Reshaping a minibinder against glycerophosphodiester phosphodiesterase

An exposed protein strand needs hydrogen-bond partners for its backbone, while the greasy, polar and charged side chains around it each need suitable neighbors. That is the problem a 71-residue minibinder faces on this glycerophosphodiester phosphodiesterase from Gammaproteobacteria. Every structure and binding outcome here comes from prediction, with nothing measured.

Target sequence: MAFNFHQAEKGIVLANSHRGYSSCRPENTFPAFEAARLAGTHCIEIDIHLTADNQLVVTHDHRVDRVSTGQGFVEQLTYPQLLEFDFGMKYHPDFAGTRIPLLADVLRWAVKNGMGLIVEAKQRRRHDEFVAAMVAMLRELPEAISHIQMLGFNHALINRVKAHIPELALQVVTLERYNNQLAGG

Starting binder: MSRFEEAARAFEEILRRAGVKALIREYDGDGSKRILRIFISASEHLSPEEKAEIARLGKERGYNQVILTIE

The binder's first strand pairs with the target around Val172 to Asn179, and its third strand pairs with target Leu14 to His18. All substitutions are in the binder, and each design is built on, and compared with, the best design so far.

F4V with Q65Y gives a poorer predicted binder. In the first helix, Val4 keeps target Leu175 but no longer reaches Glu176 or Arg177. In the third strand, Tyr65 lies against target Phe5 and Ala8, giving up glutamine's hydrogen bond to Gln149. Either loss could matter.

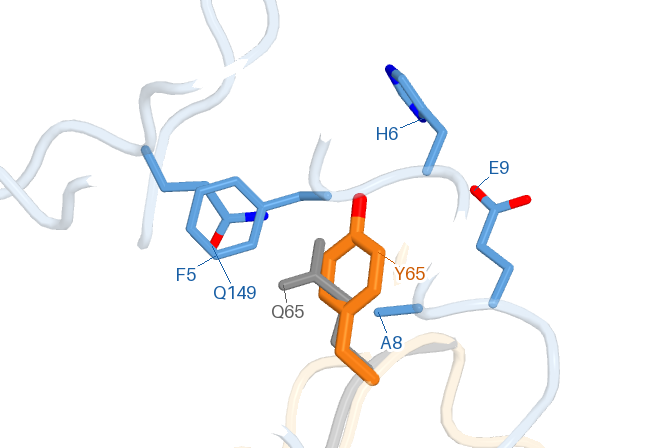
Q65Y, with the old side chain gray, the new one orange, and target residues including Phe5, His6 and Gln149 blue. Each close-up shows one of several predicted models, with close polar atoms joined by dashes; a bond that most other predictions lack is treated as absent in the text.

E12Q with I35Q is strongly disfavored by the calculation. Neutralizing position 12 in the first helix removes a salt bridge to target Arg177, and the glutamine turns to Asn180. Gln35, in the second strand, gains hydrogen bonds to target Gln149 and Gln171, but these may not repay the cost of taking a polar group out of water.

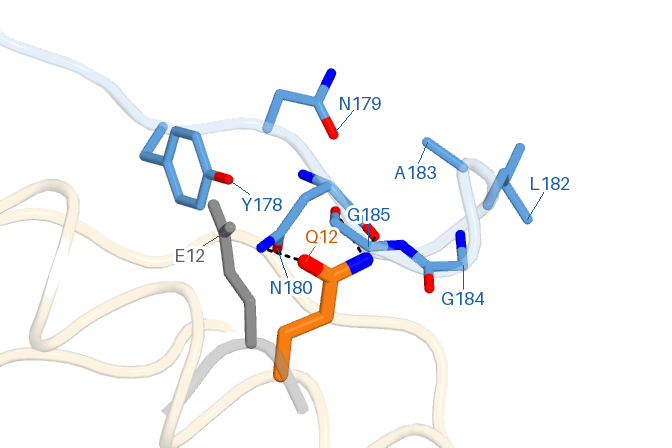
E12Q near target Tyr178, Asn179 and Asn180.

E12K with V66S is predicted to diminish binding. Lys12 stays against target Asn179 but cannot form a salt bridge with Arg177. Ser66 preserves the third strand's pairing with target Leu14, though it offers Val13 less greasy surface and suits a strand less well than valine.

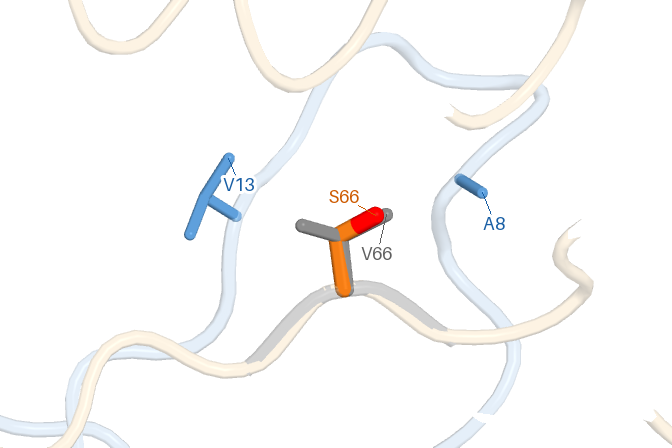
V66S beside target Ala8 and Val13.

R25Y with D28S, both in the first strand, leaves predicted binding about level. Tyr25 trades a salt bridge with target Glu176 for contact with Arg177. Ser28 lets go of target Thr174 but keeps the backbone bond to Val172. Binder Glu12 also loses its bridge to Arg177, suggesting that this charge pair is dispensable.

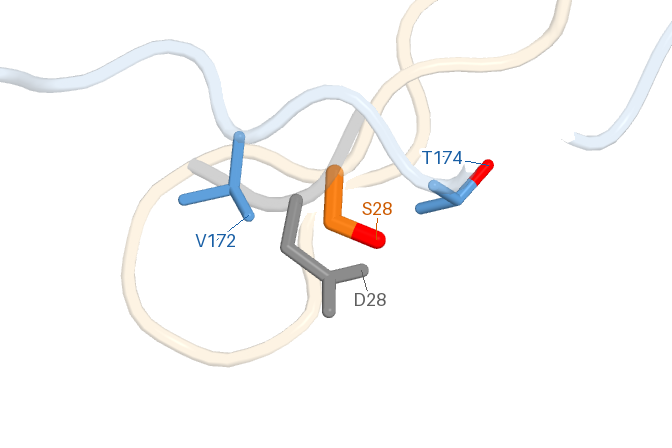
D28S beside target Val172 and Thr174.

E5A with D30Y makes little difference to the prediction. Glu5, in the first helix, only grazed the target. In the first strand, Tyr30 replaces a salt bridge to target Lys162 with a hydrogen bond to Asn159 and packing against Lys162, Leu170 and Val172, apparently an even exchange.

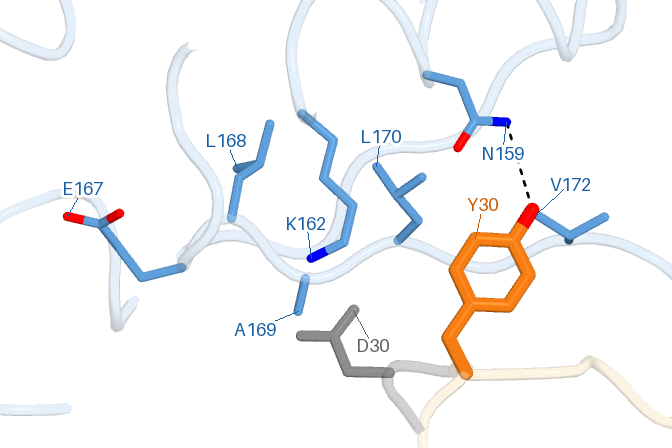
D30Y among target Asn159, Lys162, Leu170 and Val172.

D28N with N64K is a better predicted binder. Asn28 holds target Val172 and Thr174 as aspartate did. Lys64, in the loop before the third strand, keeps the backbone bond to target Ala8, adds one to Gln7 and forms a salt bridge with Glu9. That charge match is a plausible explanation, though neither substitution is tested alone. Both are carried forward.

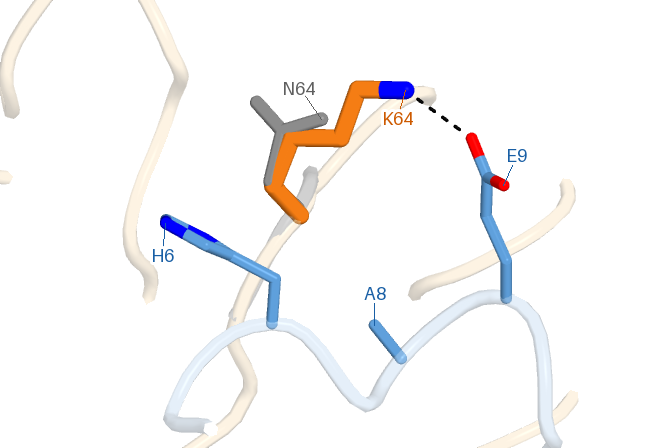
N64K near target His6, Ala8 and Glu9.

For F4A with K51L, the predicted effect is positive. Ala4 retains only target Leu175, as valine did earlier, and position 51 in the second helix just brushes target Val13 before and after. Binder Lys33 regains contact with target His6, but the contacts do not clearly explain the improvement. This pair also joins the best design so far.

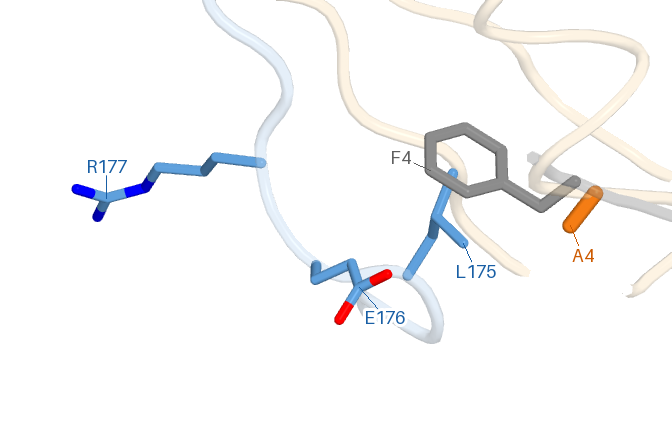
F4A beside target Leu175, Glu176 and Arg177.

E5Q with K21R is about neutral in the calculation. Gln5 shifts from target Leu175 to Tyr178. Loop residue Lys21 scarcely reached the target, and arginine keeps its charge without finding a steady partner.

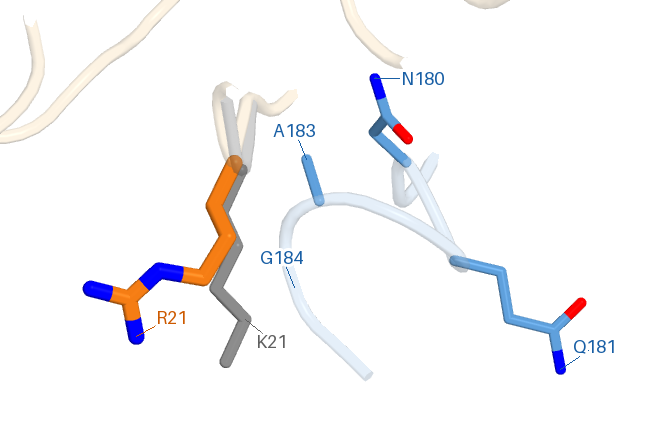
K21R near target Asn180 and Gln181.

I24A with R25L is predicted to diminish binding sharply. Ile24 makes little target contact in the best design so far, and Arg25 now has no steady partner. Leu25 gains target Leu175, so lost contacts hardly explain the result. Alanine may instead weaken the binder's own first strand.

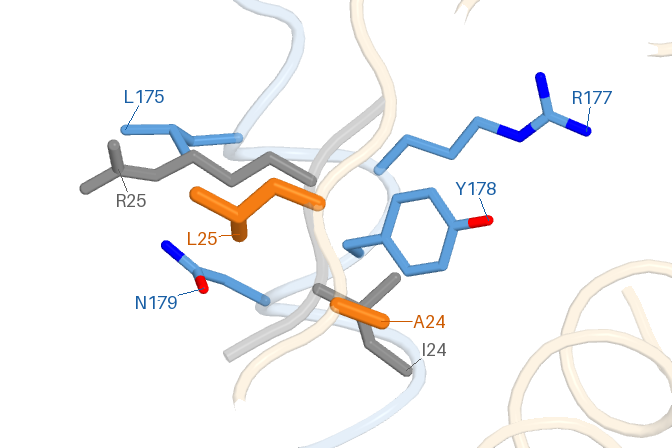
R25L and I24A near target Leu175, Arg177 and Tyr178.

Y27F with K59V yields a poorer predicted binder. In the first strand, Phe27 covers target Gln171 to Val173 as tyrosine did. In the second helix, Val59 touches target Ala8 instead of Glu9, and binder Lys64 and Gln65 lose hydrogen bonds to Gln7 and His6. Removing positive charge near that glutamate may be the cost.

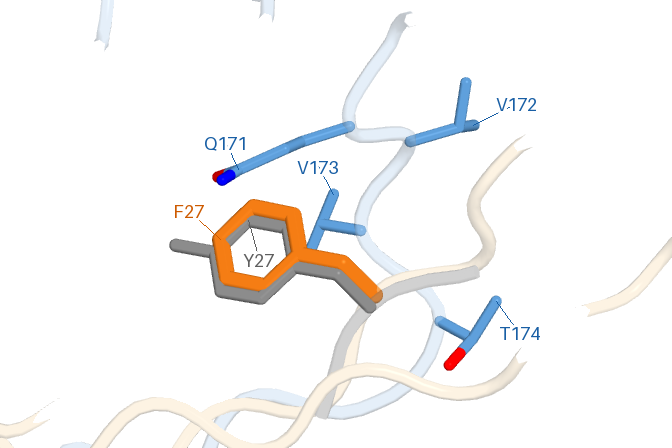
Y27F against target Gln171, Val172 and Val173.

The calculation disfavors R25L with I54L. Leu25 puts a greasy side chain against acidic target Glu176, a poor chemical match. Position 54, in the second helix, remains barely within reach of target Val13, so any effect there may lie within the binder.

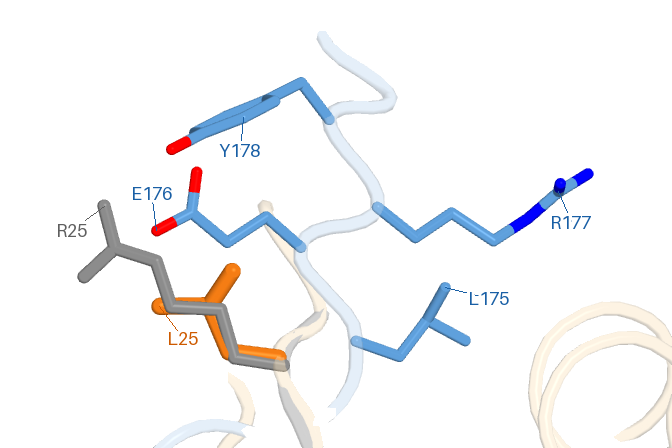
R25L near target Leu175, Glu176 and Arg177.

R25L with D30V has a negative predicted effect. Leu25 again meets target Glu176. Val30 touches target Lys162 without aspartate's salt bridge or tyrosine's broader packing, and binder Lys64 loses its bridge to target Glu9.

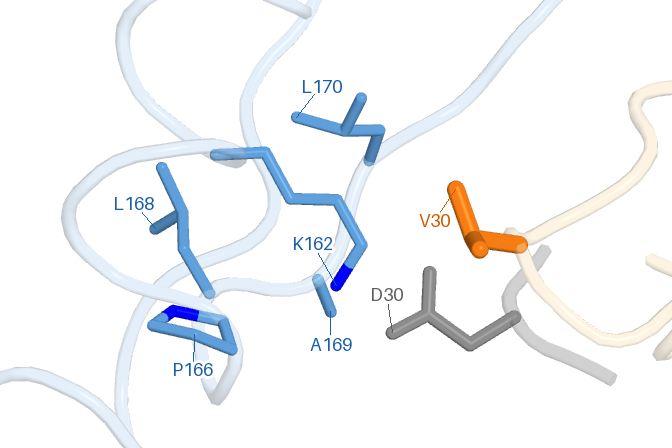
D30V beside target Lys162 and Ala169.

R37K with K59V is predicted to diminish binding. From the second strand, Arg37 forms a salt bridge with target Glu45, rests on Ile118 and hydrogen-bonds to Gln171. Lysine keeps only the Gln171 bond, perhaps because it lacks arginine's reach and broad tip. Val59 touches target Glu9 but cannot complement its charge.

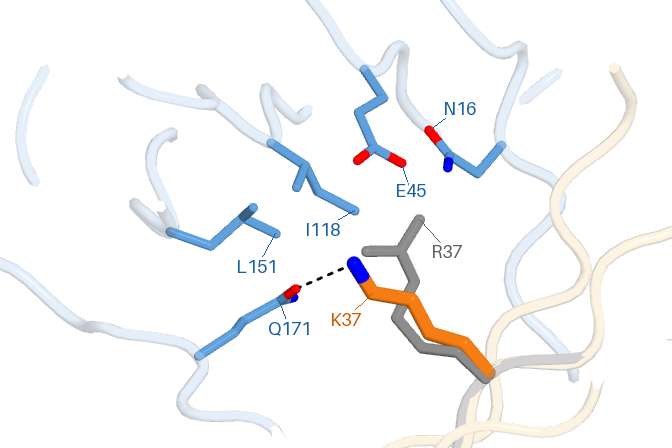
R37K among target Glu45, Ile118 and Gln171.

L15M with L51V leaves the prediction essentially unchanged. Position 15, in the first helix, has no lasting target contact with either side chain. Val51 settles against target Val13, a greasy contact that brings no evident benefit.

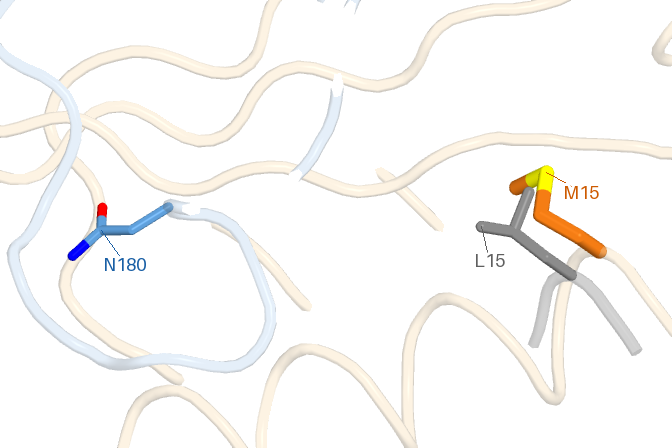
L15M near target Asn180.

R25F with Q65L makes a much poorer predicted binder. Phe25 merely skims target Arg177 and Tyr178. Leu65 rests on target Phe5 and Leu14 but cannot make glutamine's hydrogen bonds to His6 and Gln149. Together with the earlier tyrosine, this suggests that the pocket prefers an amide.

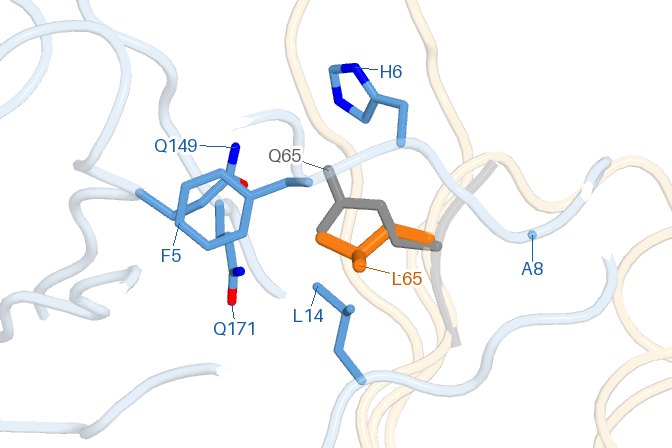
Q65L among target Phe5, His6, Leu14 and Gln149.

A42F with I70Y is neither favored nor disfavored by the calculation. Phe42 reaches from a loop to target Ser17, Tyr21 and Ser23, while Tyr70 preserves the third strand's backbone bonds to Asn16 and His18. Extra contact area does not necessarily improve a design.

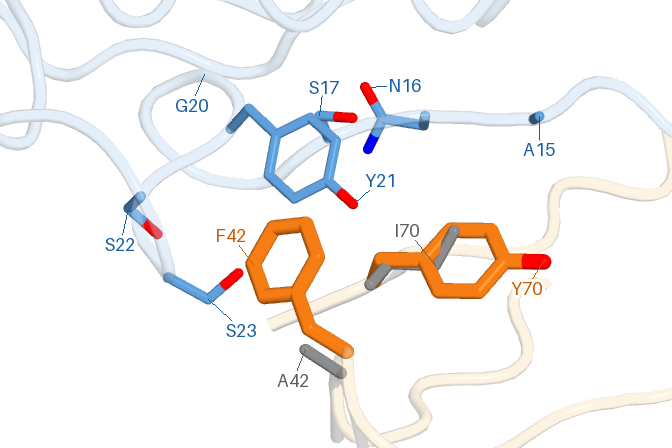
I70Y and A42F near target Asn16, Ser17, Tyr21 and Ser23.

For K59N with K64L, the predicted effect is strongly negative. Asn59 still touches target Glu9, and Leu64 keeps the backbone bonds to Gln7 and Ala8, but the salt bridge disappears. Stripping both positive charges from around that glutamate is the likely cause.

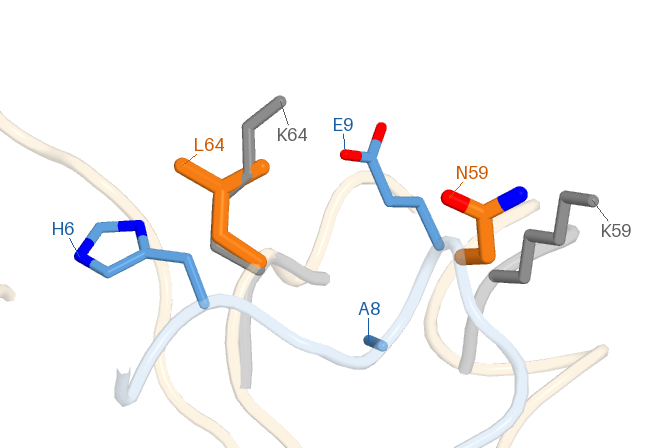
K64L and K59N near target His6, Ala8 and Glu9.

R16V with D30Y leaves predicted binding much the same. Position 16, in the first helix, stays at the fringe of the interface. Tyr30 again exchanges the salt bridge to target Lys162 for packing and a hydrogen bond to Asn159.

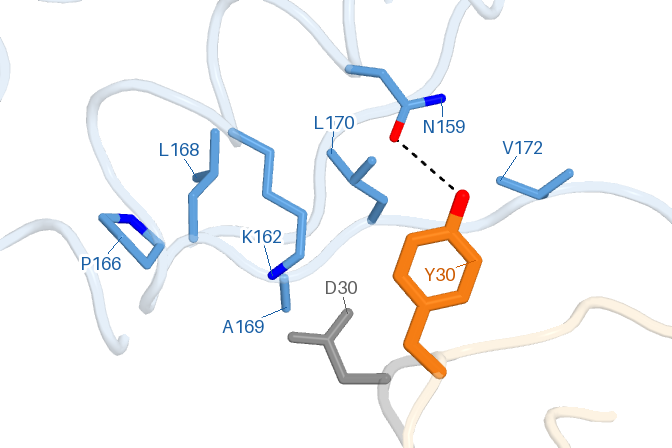
D30Y beside target Asn159, Lys162 and Val172.

The best design overall carries F4A, D28N, K51L and N64K, and is a far better predicted binder than the start.

Final binder: MSRAEEAARAFEEILRRAGVKALIREYNGDGSKRILRIFISASEHLSPEELAEIARLGKERGYKQVILTIE

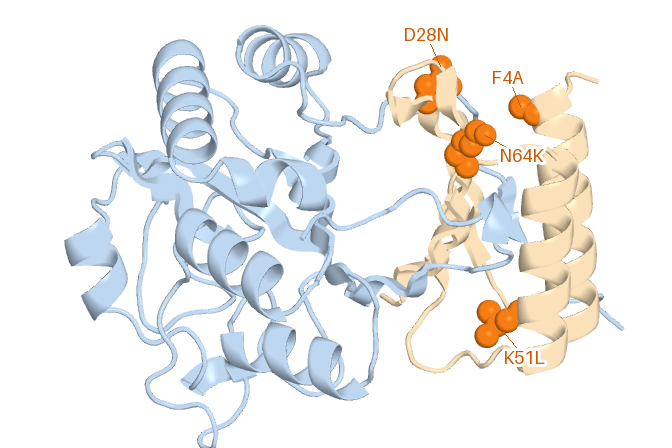
The whole final complex, with the target pale blue, the binder pale orange and side chains that differ from the start as orange spheres.

The predictions favor a binder that pairs backbones with the target along two edges: positions 26 and 28 with target Thr174 and Val172, and positions 66, 68 and 70 with target Leu14, Asn16 and His18. Around that frame they favor lysines at 59 and 64 near target Glu9, arginine at 37 reaching target Glu45, and glutamine at 65 bonding to target His6 and Gln149. The aromatic ring at 27 covers target Gln171 to Val173, and position 30 accepts aspartate or tyrosine against target Lys162. Position 4 can be small.

Because substitutions come in pairs, these preferences remain inferences. The predictions argue against removing positive charge near target Glu9, placing leucine at binder position 25 or 65, and trading the binder's greasy strand residues at 24, 35 and 66 for small or polar ones. Added packing at the rim brings little predicted gain.